Redesigning an antibody against an MPN domain protein

The target is an MPN domain-containing protein from Geodermatophilus sp. LHW52908: MMMRPRQLQLPQSVLSHVVQHAERQGAGEVVGLLGGNEEGGRLVARCAVPLTNLAKGRVFIADPYEQFVGIQRLKRRGLELVGIYHSHPGGTPILSPADRVFAMDWNCVHLVVASQEVGRRLWRTGAWLTDSGALHPISVEVMADR

The starting binder is an antibody Fv: VH: DVQLQESGPGLVKPSQSLSLTCSVTGYSSRTFNLLNWIRQFPGNKLEWMGYIVYYDYTEYNPSLKNRVSITRDTSKNQFFLKLNSVTAEDTARYYCTRVGISSEYWGQGTLVTVSA VL: DIVMTQSQKFMSTSVGDRVSITCKASQNIEEFVAWYQQKPGQSPKLLIYSADDRNTGVPDRFTGSGSGTDFTLTINNMKSEDLADYFCQQMTGPETTFGAGTKLELK

Co-folded model of the target and the binder:
């Protein structure tokens, strides 16, 4: 029987950084990296790395040079790329059809943060794991730091 | 292991179009890879021509003035360069490159000569 | 368009020397510079990214430094296998440009 992660553990400080990034962009989508490690069958985020979104509108295009550098810097810190996040301002925390195409090509967690109305402070999360070409919803456990 | 191989005609006449193919093996070209075309002139000067990433988003060197287009076929693990209205000054070794999650790969390059 | 200037086209050196190759950007590019090594008959190989981050597998005798407009690649304890062309590249936006290169030669 093969075990794979079924949960993303998301410290409050990391979620706050993701949300702050999303709030600064207003109605535009943001994108970034989640650095961390796998522990006991769970993926634990340890930091968020904001990236520039080159796209305007309904999809995201992470700046590819920032993405490369960000991933290398995570490795130098002893961290792995555990996920990629993006935002749905005024939307739901669910992958769009375009997001699902993107997510199927990556073997990492895909975290979506969403506010139901642009400018609202309440952000909700959804997460999916792609593994060997399969896309699986996973739970998000927001936890106290430390 | 990831390998890139450039292919195409080695000789092109002035005013025609140069078309090259980059074939990628050992990894899928559908992922969040940065795929570039870069050329090296006689005298070793390097020039970035453009890139393509996911959703077929492209960026091009403005000095090429819309003469260049880059496309891909993910079902074949290939991506393509087209350069229109070539002159002798387009004679160069053309490289395709791939920047992935952990590394940067270069093909061996293919020499293209523009001559009558 | 950001111009990357490598003012020295050739540098003479000896095995064991400390060699510094410079690159100047025409405007502030923060730390977004890479360095490449190209040996005869080979494709360029990434050595340094983000000014001072060494790529995997690159010996620690290669170090990068600088920010803003002035950047340096330093080779400590130069070895015969380090004789090559060296290029800098700016990576600040969608477009990217290379320096003209510096060729290391033996004295």
């Amino acid at each position: 029987m093969m075990m794979r992660p079924r949960q993303l553990q998301l410290p409050q400080s990391v979620l706050s950084h993701v949300v702050q990034h999303a709030e600064r962009q207003g109605a535009g989508e943001v994108v970034g990296l989640l650095g961390g490690n796998e522990e006991g069958g769970r993926l634990v985020a340890r930091c968020a790395v904001p990236l520039t979104n080159l796209a305007k509108g309904r999809v995201f295009i992470a700046d590819p040079y920032e993405q490369f550098v960000g991933i290398q810097r995570l490795k130098r810190r002893g961290l792995e790329l555990v996920g990629i996040y993006h935002s749905h301002p005024g939307g739901t925390p669910i992958l769009s059809p375009a997001d699902r195409v993107f997510a199927m090509d990556w073997n990492c967690v895909h975290l979506v943060v969403a506010s139901q109305e642009v400018g609202r402070r309440l952000w909700r999360t959804g997460a999916w794991l792609t593994d060997s070409g399969a896309l699986h919803p996973i739970s998000v456990e927001v936890m106290a730091d430390r | 292991d990831v390998q890139l191989q450039e292919s195409g005609p080695g000789l092109v006449k002035p005013s025609q179009s140069l078309s090259l193919t980059c074939s990628v093996t050992g990894y899928s070209s559908r992922t969040f890879n940065l795929l570039n075309w870069i050329r090296q002139f006689p005298g070793n000067k390097l020039e970035w021509m453009g890139y393509i990433v996911y959703y077929d988003y492209t960026e091009y060197n403005p000095s090429l003035k819309n003469r260049v287009s880059i496309t891909r076929d993910t079902s074949k693990n290939q991506f393509f360069l087209k350069l229109n209205s070539v002159t002798a000054e387009d004679t160069a070794r053309y490289y395709c490159t791939r920047v992935g999650i952990s590394s940067e790969y270069w093909g061996q390059g293919t020499l293209v000569t523009v001559s009558a | 368009d950001i111009v990357m200037t490598q003012s020295q086209k050739f540098m003479s050196t000896s095995v064991g020397d400390r060699v510094s190759i410079t690159c100047k950007a025409s405007q502030n590019i923060e730390e977004f510079v890479a360095w490449y090594q190209q040996k005869p008959g080979q494709s360029p190989k990434l050595l340094i990214y983000s000014a001072d981050d060494r790529n995997t597998g690159v010996p620690d005798r290669f170090t990068g430094s600088g920010s803003g407009t002035d950047f340096t690649l330093t080779i400590n304890n130069m070895k015969s296998e380090d004789l090559a062309d060296y290029f800098c590249q700016q990576m600040t936006g969608p477009e990217t440009t290379f320096g003209a290169g510096t060729k290391l030669e033996l004295k």

The site centres on the target's helix from Pro64 to Arg76, the loop before it, and a second stretch from Ala98 to Asn107. Binder residues are marked HC (heavy chain) or LC (light chain), and unmarked residues are the target's. Numbering is sequential along each chain. Every structure and binding effect here is computed, not measured.

Round 1 tries HC Y54F with LC S50D/D52E. HC Tyr54, in CDR-H2, lies against Ile61 and Phe102 and hydrogen-bonds to the Ala62 backbone. LC Ser50 grazes Val69 and Arg73, and LC Asp52 makes no lasting contact. Predicted binding is far worse than that of the starting design, and no reliable pose emerges. Phenylalanine lacks the hydroxyl that probably makes the backbone bond, though the light-chain replacements may also matter.

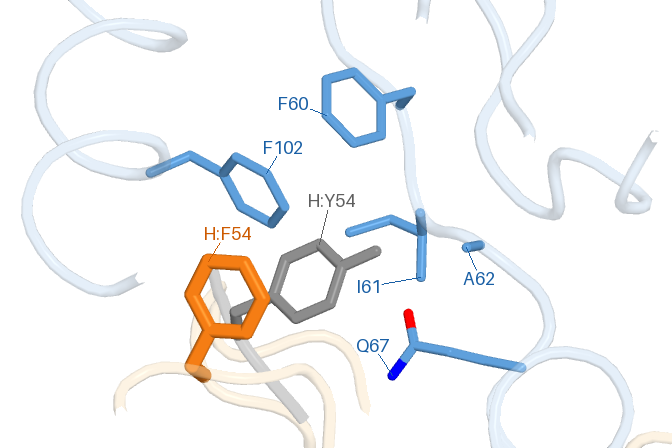
HC Y54F, overlaid on the earlier pose near Ile61, Ala62 and Phe102, with the old side chain gray, the new one orange and target residues blue. These views use one predicted model apiece and draw its polar contacts as dashes; the text follows the consensus of the predictions, so the two can differ.

Round 2 alters the binder by HC L34D/Y54W/Y55I. Besides HC Tyr54, this replaces HC Leu34, which touches Pro64 and Tyr65, and HC Tyr55, which covers Val59, Ile61 and Phe102 and bonds to the Ala98 backbone. The modelled grip loosens greatly, leaving no dependable pose. Losing both tyrosines while putting a charge beside Pro64 probably disrupts a largely nonpolar patch.

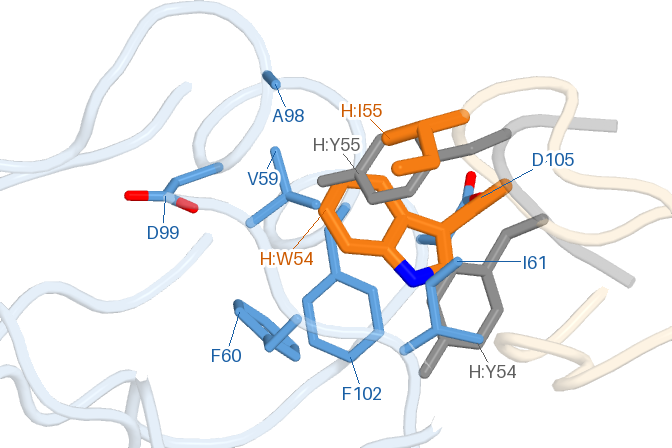
HC Y54W/Y55I near Val59, Ile61, Ala98 and Phe102.

Round 3 introduces HC S103A with LC F32R. HC Ser103 only brushes Phe68, and LC Phe32, in CDR-L1, has no consistent partner. Compared with the starting design, these produce tighter predicted binding. LC Arg32 lies along Tyr65 and Glu66 and forms a salt bridge with the latter, while HC Ala103 still just brushes Phe68. The new charge pair is the likelier cause, although it is not tested alone. Both replacements are carried forward.

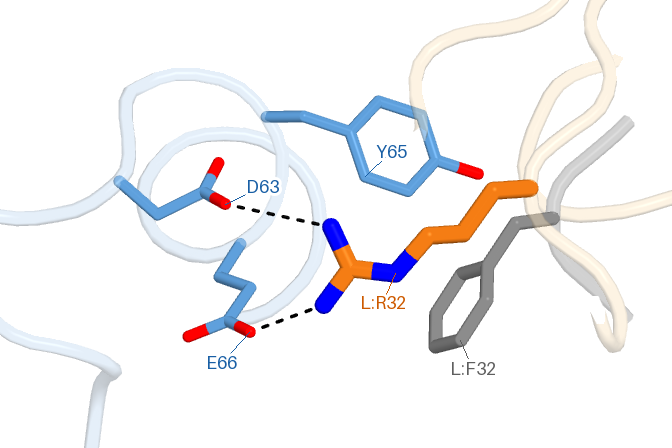
LC F32R near Asp63, Tyr65 and Glu66.

Round 4 tests HC R30F/Y54D with LC R32S. HC Arg30 pairs with Asp105 and bonds to the Met104 backbone, while HC Tyr54 and LC Arg32 hold the contacts described above. Predicted binding is much worse than that of the best design so far, and the complex cannot be placed with confidence. Salt bridges and an aromatic contact are removed together, so the blame cannot be divided.

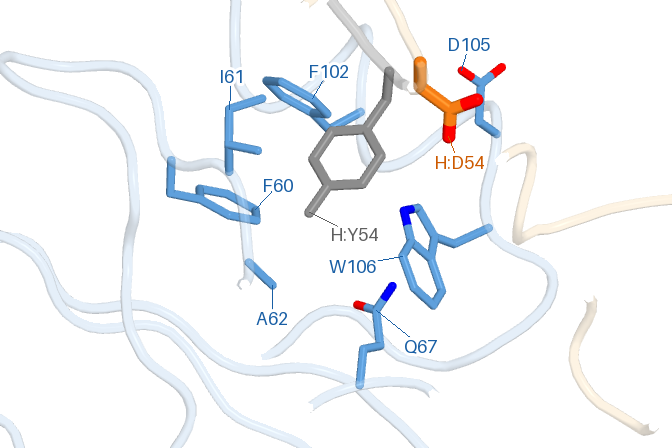
HC Y54D near Ile61, Ala62, Phe102 and Asp105.

Round 5 makes HC Y55F with LC E31L/V33W. HC Tyr55 now rests on Ile61, Ala98 and Phe102, and both light-chain residues merely skim Tyr65. The computed grip stays about as it was, and the replacements are not kept. HC Phe55 meets Val59, Ala98 and Phe102, while the new light-chain residues make no stable contact. The ring at HC 55 seems to matter more than its hydroxyl.

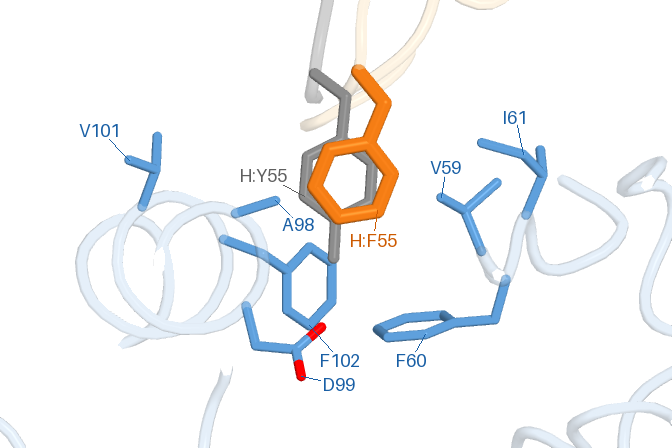
HC Y55F near Val59, Ile61, Ala98 and Phe102.

Round 6 brings LC R32Q/M91A. Both original residues touch Tyr65, and LC Arg32 also pairs with Glu66. Against the best design so far, this produces much looser predicted binding. Both new residues still reach Tyr65, but the salt bridge is gone. Neutral glutamine probably cannot stand in for the charge, and alanine offers the ring less surface than methionine.

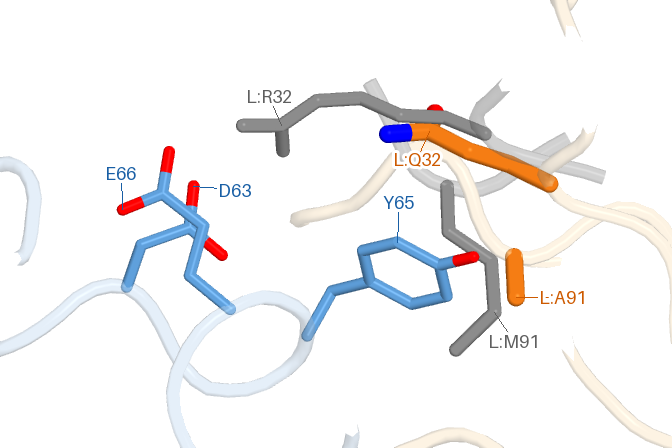
LC R32Q/M91A near Asp63, Tyr65 and Glu66.

Round 7 combines HC Y54I with LC E31F/S50A. HC Tyr54 holds Ile61, Phe102 and the Ala62 backbone, LC Glu31 skims Tyr65, and LC Ser50 hydrogen-bonds to Arg73. Predicted binding is worse than that of the best design so far. The pose shifts, HC Ile54 meets Phe60 and Phe102, and LC Phe31 makes a backbone hydrogen bond with Tyr65. The bonds to Ala62 and Arg73 disappear, as does one from the HC Ile101 backbone to Gln72. The removed hydroxyls may have helped to position the binder.

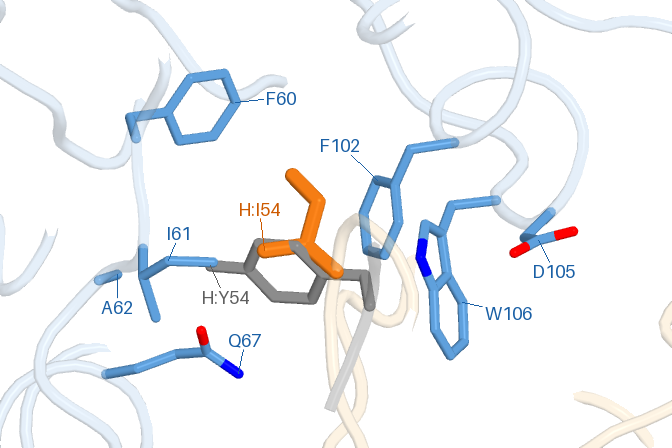
HC Y54I near Phe60, Ile61, Ala62 and Phe102.

Round 8 changes the binder by HC F32Y/L34Q with LC D53L. In CDR-H1, HC Phe32 touches Gln67 and HC Leu34 touches Pro64. In CDR-L2, LC Asp53 forms salt bridges with Arg73 and Arg76. The modelled grip tightens. HC Tyr32 spans Gln67 and Trp106, HC Gln34 stays on Pro64, and LC Leu53 lies against both arginines, while LC Arg54 gains a backbone hydrogen bond to Arg76. Exposed salt bridges often contribute little, and the added packing may outweigh them. No single replacement can be credited, and all three are carried forward.

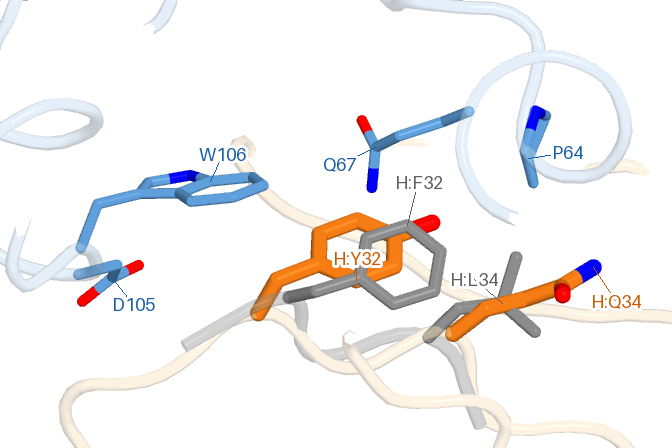
HC F32Y/L34Q near Pro64, Gln67 and Trp106.

Round 9 tries HC R30G/I101W. HC Arg30 now touches Gly133. HC Ile101, in CDR-H3, sits against Ile71 and Trp106, its backbone bonded to Gln72. These replacements produce looser predicted binding than the best design so far. HC Trp101 keeps those contacts and adds Leu81 and Cys108, but HC Tyr32 trades Gln67 for Asp105 and HC Gly30 scarcely reaches the target. The bulky indole may crowd its neighbours, or glycine may make CDR-H1 too flexible.

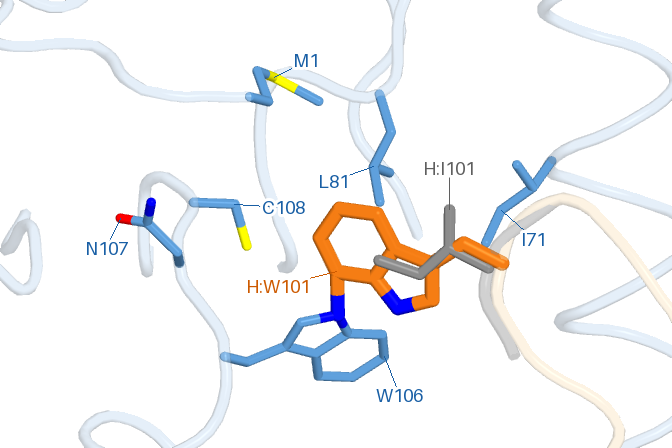
HC I101W near Ile71, Leu81, Trp106 and Cys108.

Round 10 tests HC Y51L/Y57V in CDR-H2. HC Tyr51 rests on Pro64, and HC Tyr57 on Leu54 and Ile61. Predicted binding is far worse than that of the best design so far. HC Leu51 loses hold of the target, HC Val57 keeps only Ile61, and HC Tyr54 loses its bond to Ala62. The two rings probably support the loop as well as covering nonpolar surface.

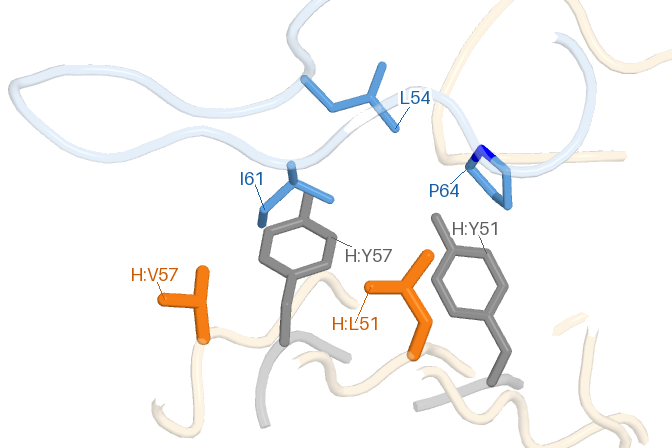
HC Y51L/Y57V near Leu54, Ile61 and Pro64.

Round 11 makes HC Y57L/I101N, replacing the ring on Leu54 and Ile61 and the side chain on Ile71 and Trp106. The computed grip loosens sharply. HC Asn101 keeps the old contacts and adds a hydrogen bond to Gln67, whereas HC Leu57 reaches only Ile61 and HC Tyr51 leaves Pro64. The echo of round 10 points toward the missing ring at HC 57.

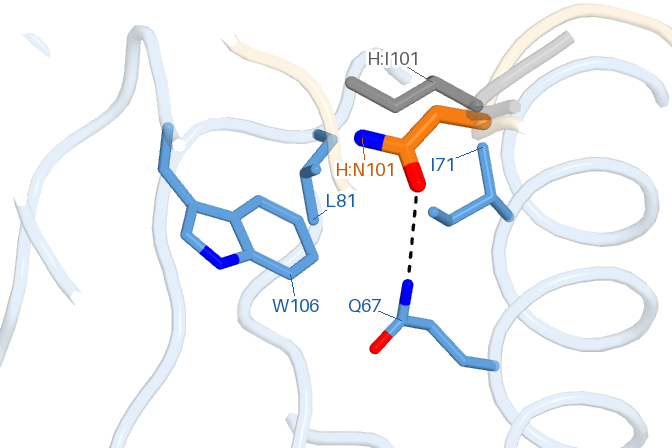
HC I101N near Gln67, Ile71 and Trp106.

Round 12 introduces HC Y55D with LC T92Y. HC Tyr55 covers Val59, Ile61, Ala98 and Phe102 and bonds to the Ala98 backbone, while LC Thr92 grazes Asp63. Relative to the best design so far, these produce far looser predicted binding, with no trustworthy pose. A carboxylate likely suits this greasy patch poorly, especially near Asp99, though the larger LC Tyr92 could also interfere.

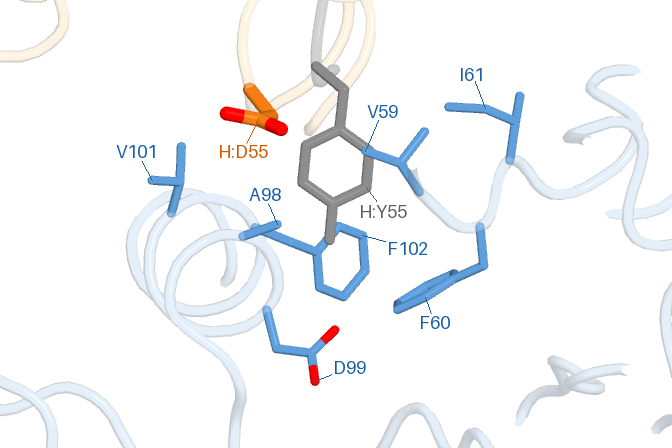
HC Y55D near Ile61, Ala98, Asp99 and Phe102.

Round 13 brings HC I101N/S102D. HC Ile101 contacts Ile71, Gln72 and Trp106, and HC Ser102 lightly touches Phe68, Gln72 and Lys75. Predicted binding is better than that of the best design so far. HC Asp102 forms a salt bridge with Lys75, HC Asn101 retains Ile71 and the Gln72 bond, and HC Arg30 gains a backbone-to-backbone bond with Asn107. The new charge pair plausibly helps, and asparagine now looks less likely to be the problem in round 11. Both replacements are carried forward.

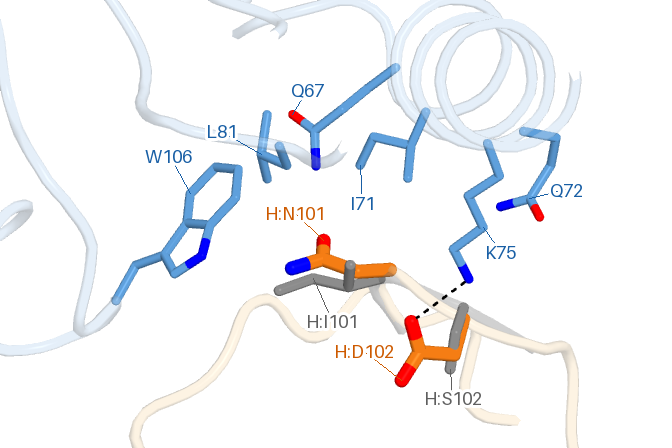
HC I101N/S102D near Ile71, Gln72 and Lys75.

Round 14 alters the binder by HC Y55L/V99L. HC Tyr55 holds the same patch as in round 12, and HC Val99, in CDR-H3, sits against Phe68. The modelled grip loosens. HC Leu55 keeps Ile61 and Ala98 but loses Val59, Phe102 and the hydrogen bond. HC Leu99 reaches Pro64 as well as Phe68, while HC Tyr51 leaves Pro64. Leucine seems a poor substitute for the ring at HC 55, and the extra bulk at HC 99 may displace a neighbour.

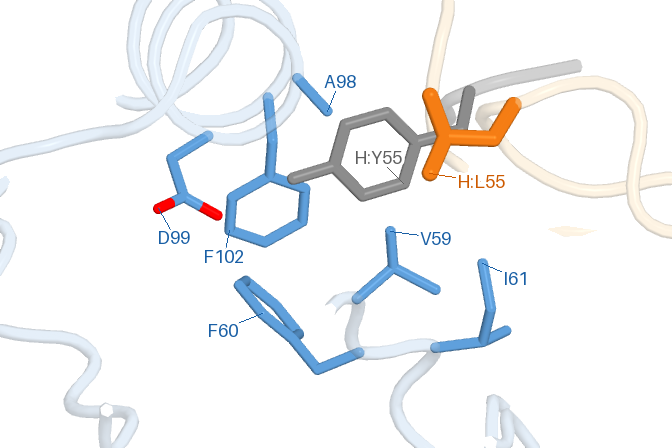
HC Y55L near Val59, Ile61, Ala98 and Phe102.

Round 15 combines HC Y32H/V99Y with LC R32V. HC Tyr32 spans Gln67 and Trp106, HC Val99 touches Phe68, and LC Arg32 lies on Tyr65 and pairs with Asp63 and Glu66. Compared with the best design so far, these produce much looser predicted binding. The pose shifts as HC Tyr99 spreads across Pro64, Tyr65 and Phe68. HC His32 only grazes Asp105, LC Val32 keeps just Tyr65, and HC Tyr54 loses its Ala62 bond. Crowding and lost charge pairing may both contribute.

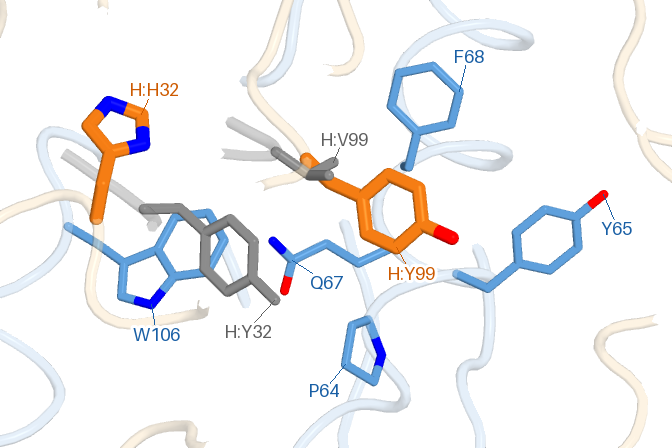
HC Y32H/V99Y near Pro64, Tyr65, Gln67, Phe68 and Trp106.

The best design overall comes from round 13 and carries HC F32Y/L34Q/I101N/S102D/S103A with LC F32R/D53L. Its interface is modelled with confidence, and it is predicted to bind far better than the starting design.

Its sequence is: VH: DVQLQESGPGLVKPSQSLSLTCSVTGYSSRTYNQLNWIRQFPGNKLEWMGYIVYYDYTEYNPSLKNRVSITRDTSKNQFFLKLNSVTAEDTARYYCTRVGNDAEYWGQGTLVTVSA VL: DIVMTQSQKFMSTSVGDRVSITCKASQNIEERVAWYQQKPGQSPKLLIYSADLRNTGVPDRFTGSGSGTDFTLTINNMKSEDLADYFCQQMTGPETTFGAGTKLELK

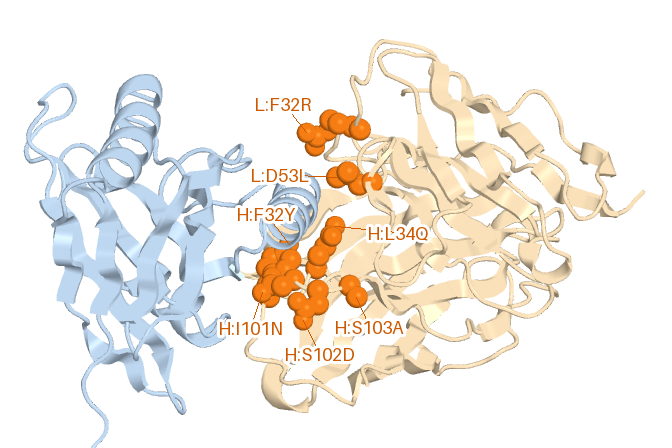
The whole final complex, with the target pale blue, the binder pale orange and side chains that differ from the start as orange spheres.

For this target, the predictions favor aromatic CDR-H2 residues over the patch formed by Val59, Ile61, Pro64 and Phe102. That means tyrosine at HC 51, 54 and 57, with HC Tyr54 bonded to the Ala62 backbone, and tyrosine or phenylalanine at HC 55. They also favor HC Tyr32 against Gln67 and Trp106, compact HC Val99 on Phe68, and a modest side chain at HC 101 whose backbone bonds to Gln72.

Around this core, the favored designs place positive LC Arg32 by Asp63 and Glu66, negative HC Asp102 by Lys75, and LC Met91 on Tyr65. Arg73 and Arg76 accept leucine at LC 53 and appear not to need an acidic partner. Since replacements always come in groups, each preference is an inference, but the predictions argue against swapping the CDR-H2 rings for aliphatic or acidic residues, removing the charge at LC 32, or adding bulk at HC 99 and 101 merely to gain contacts.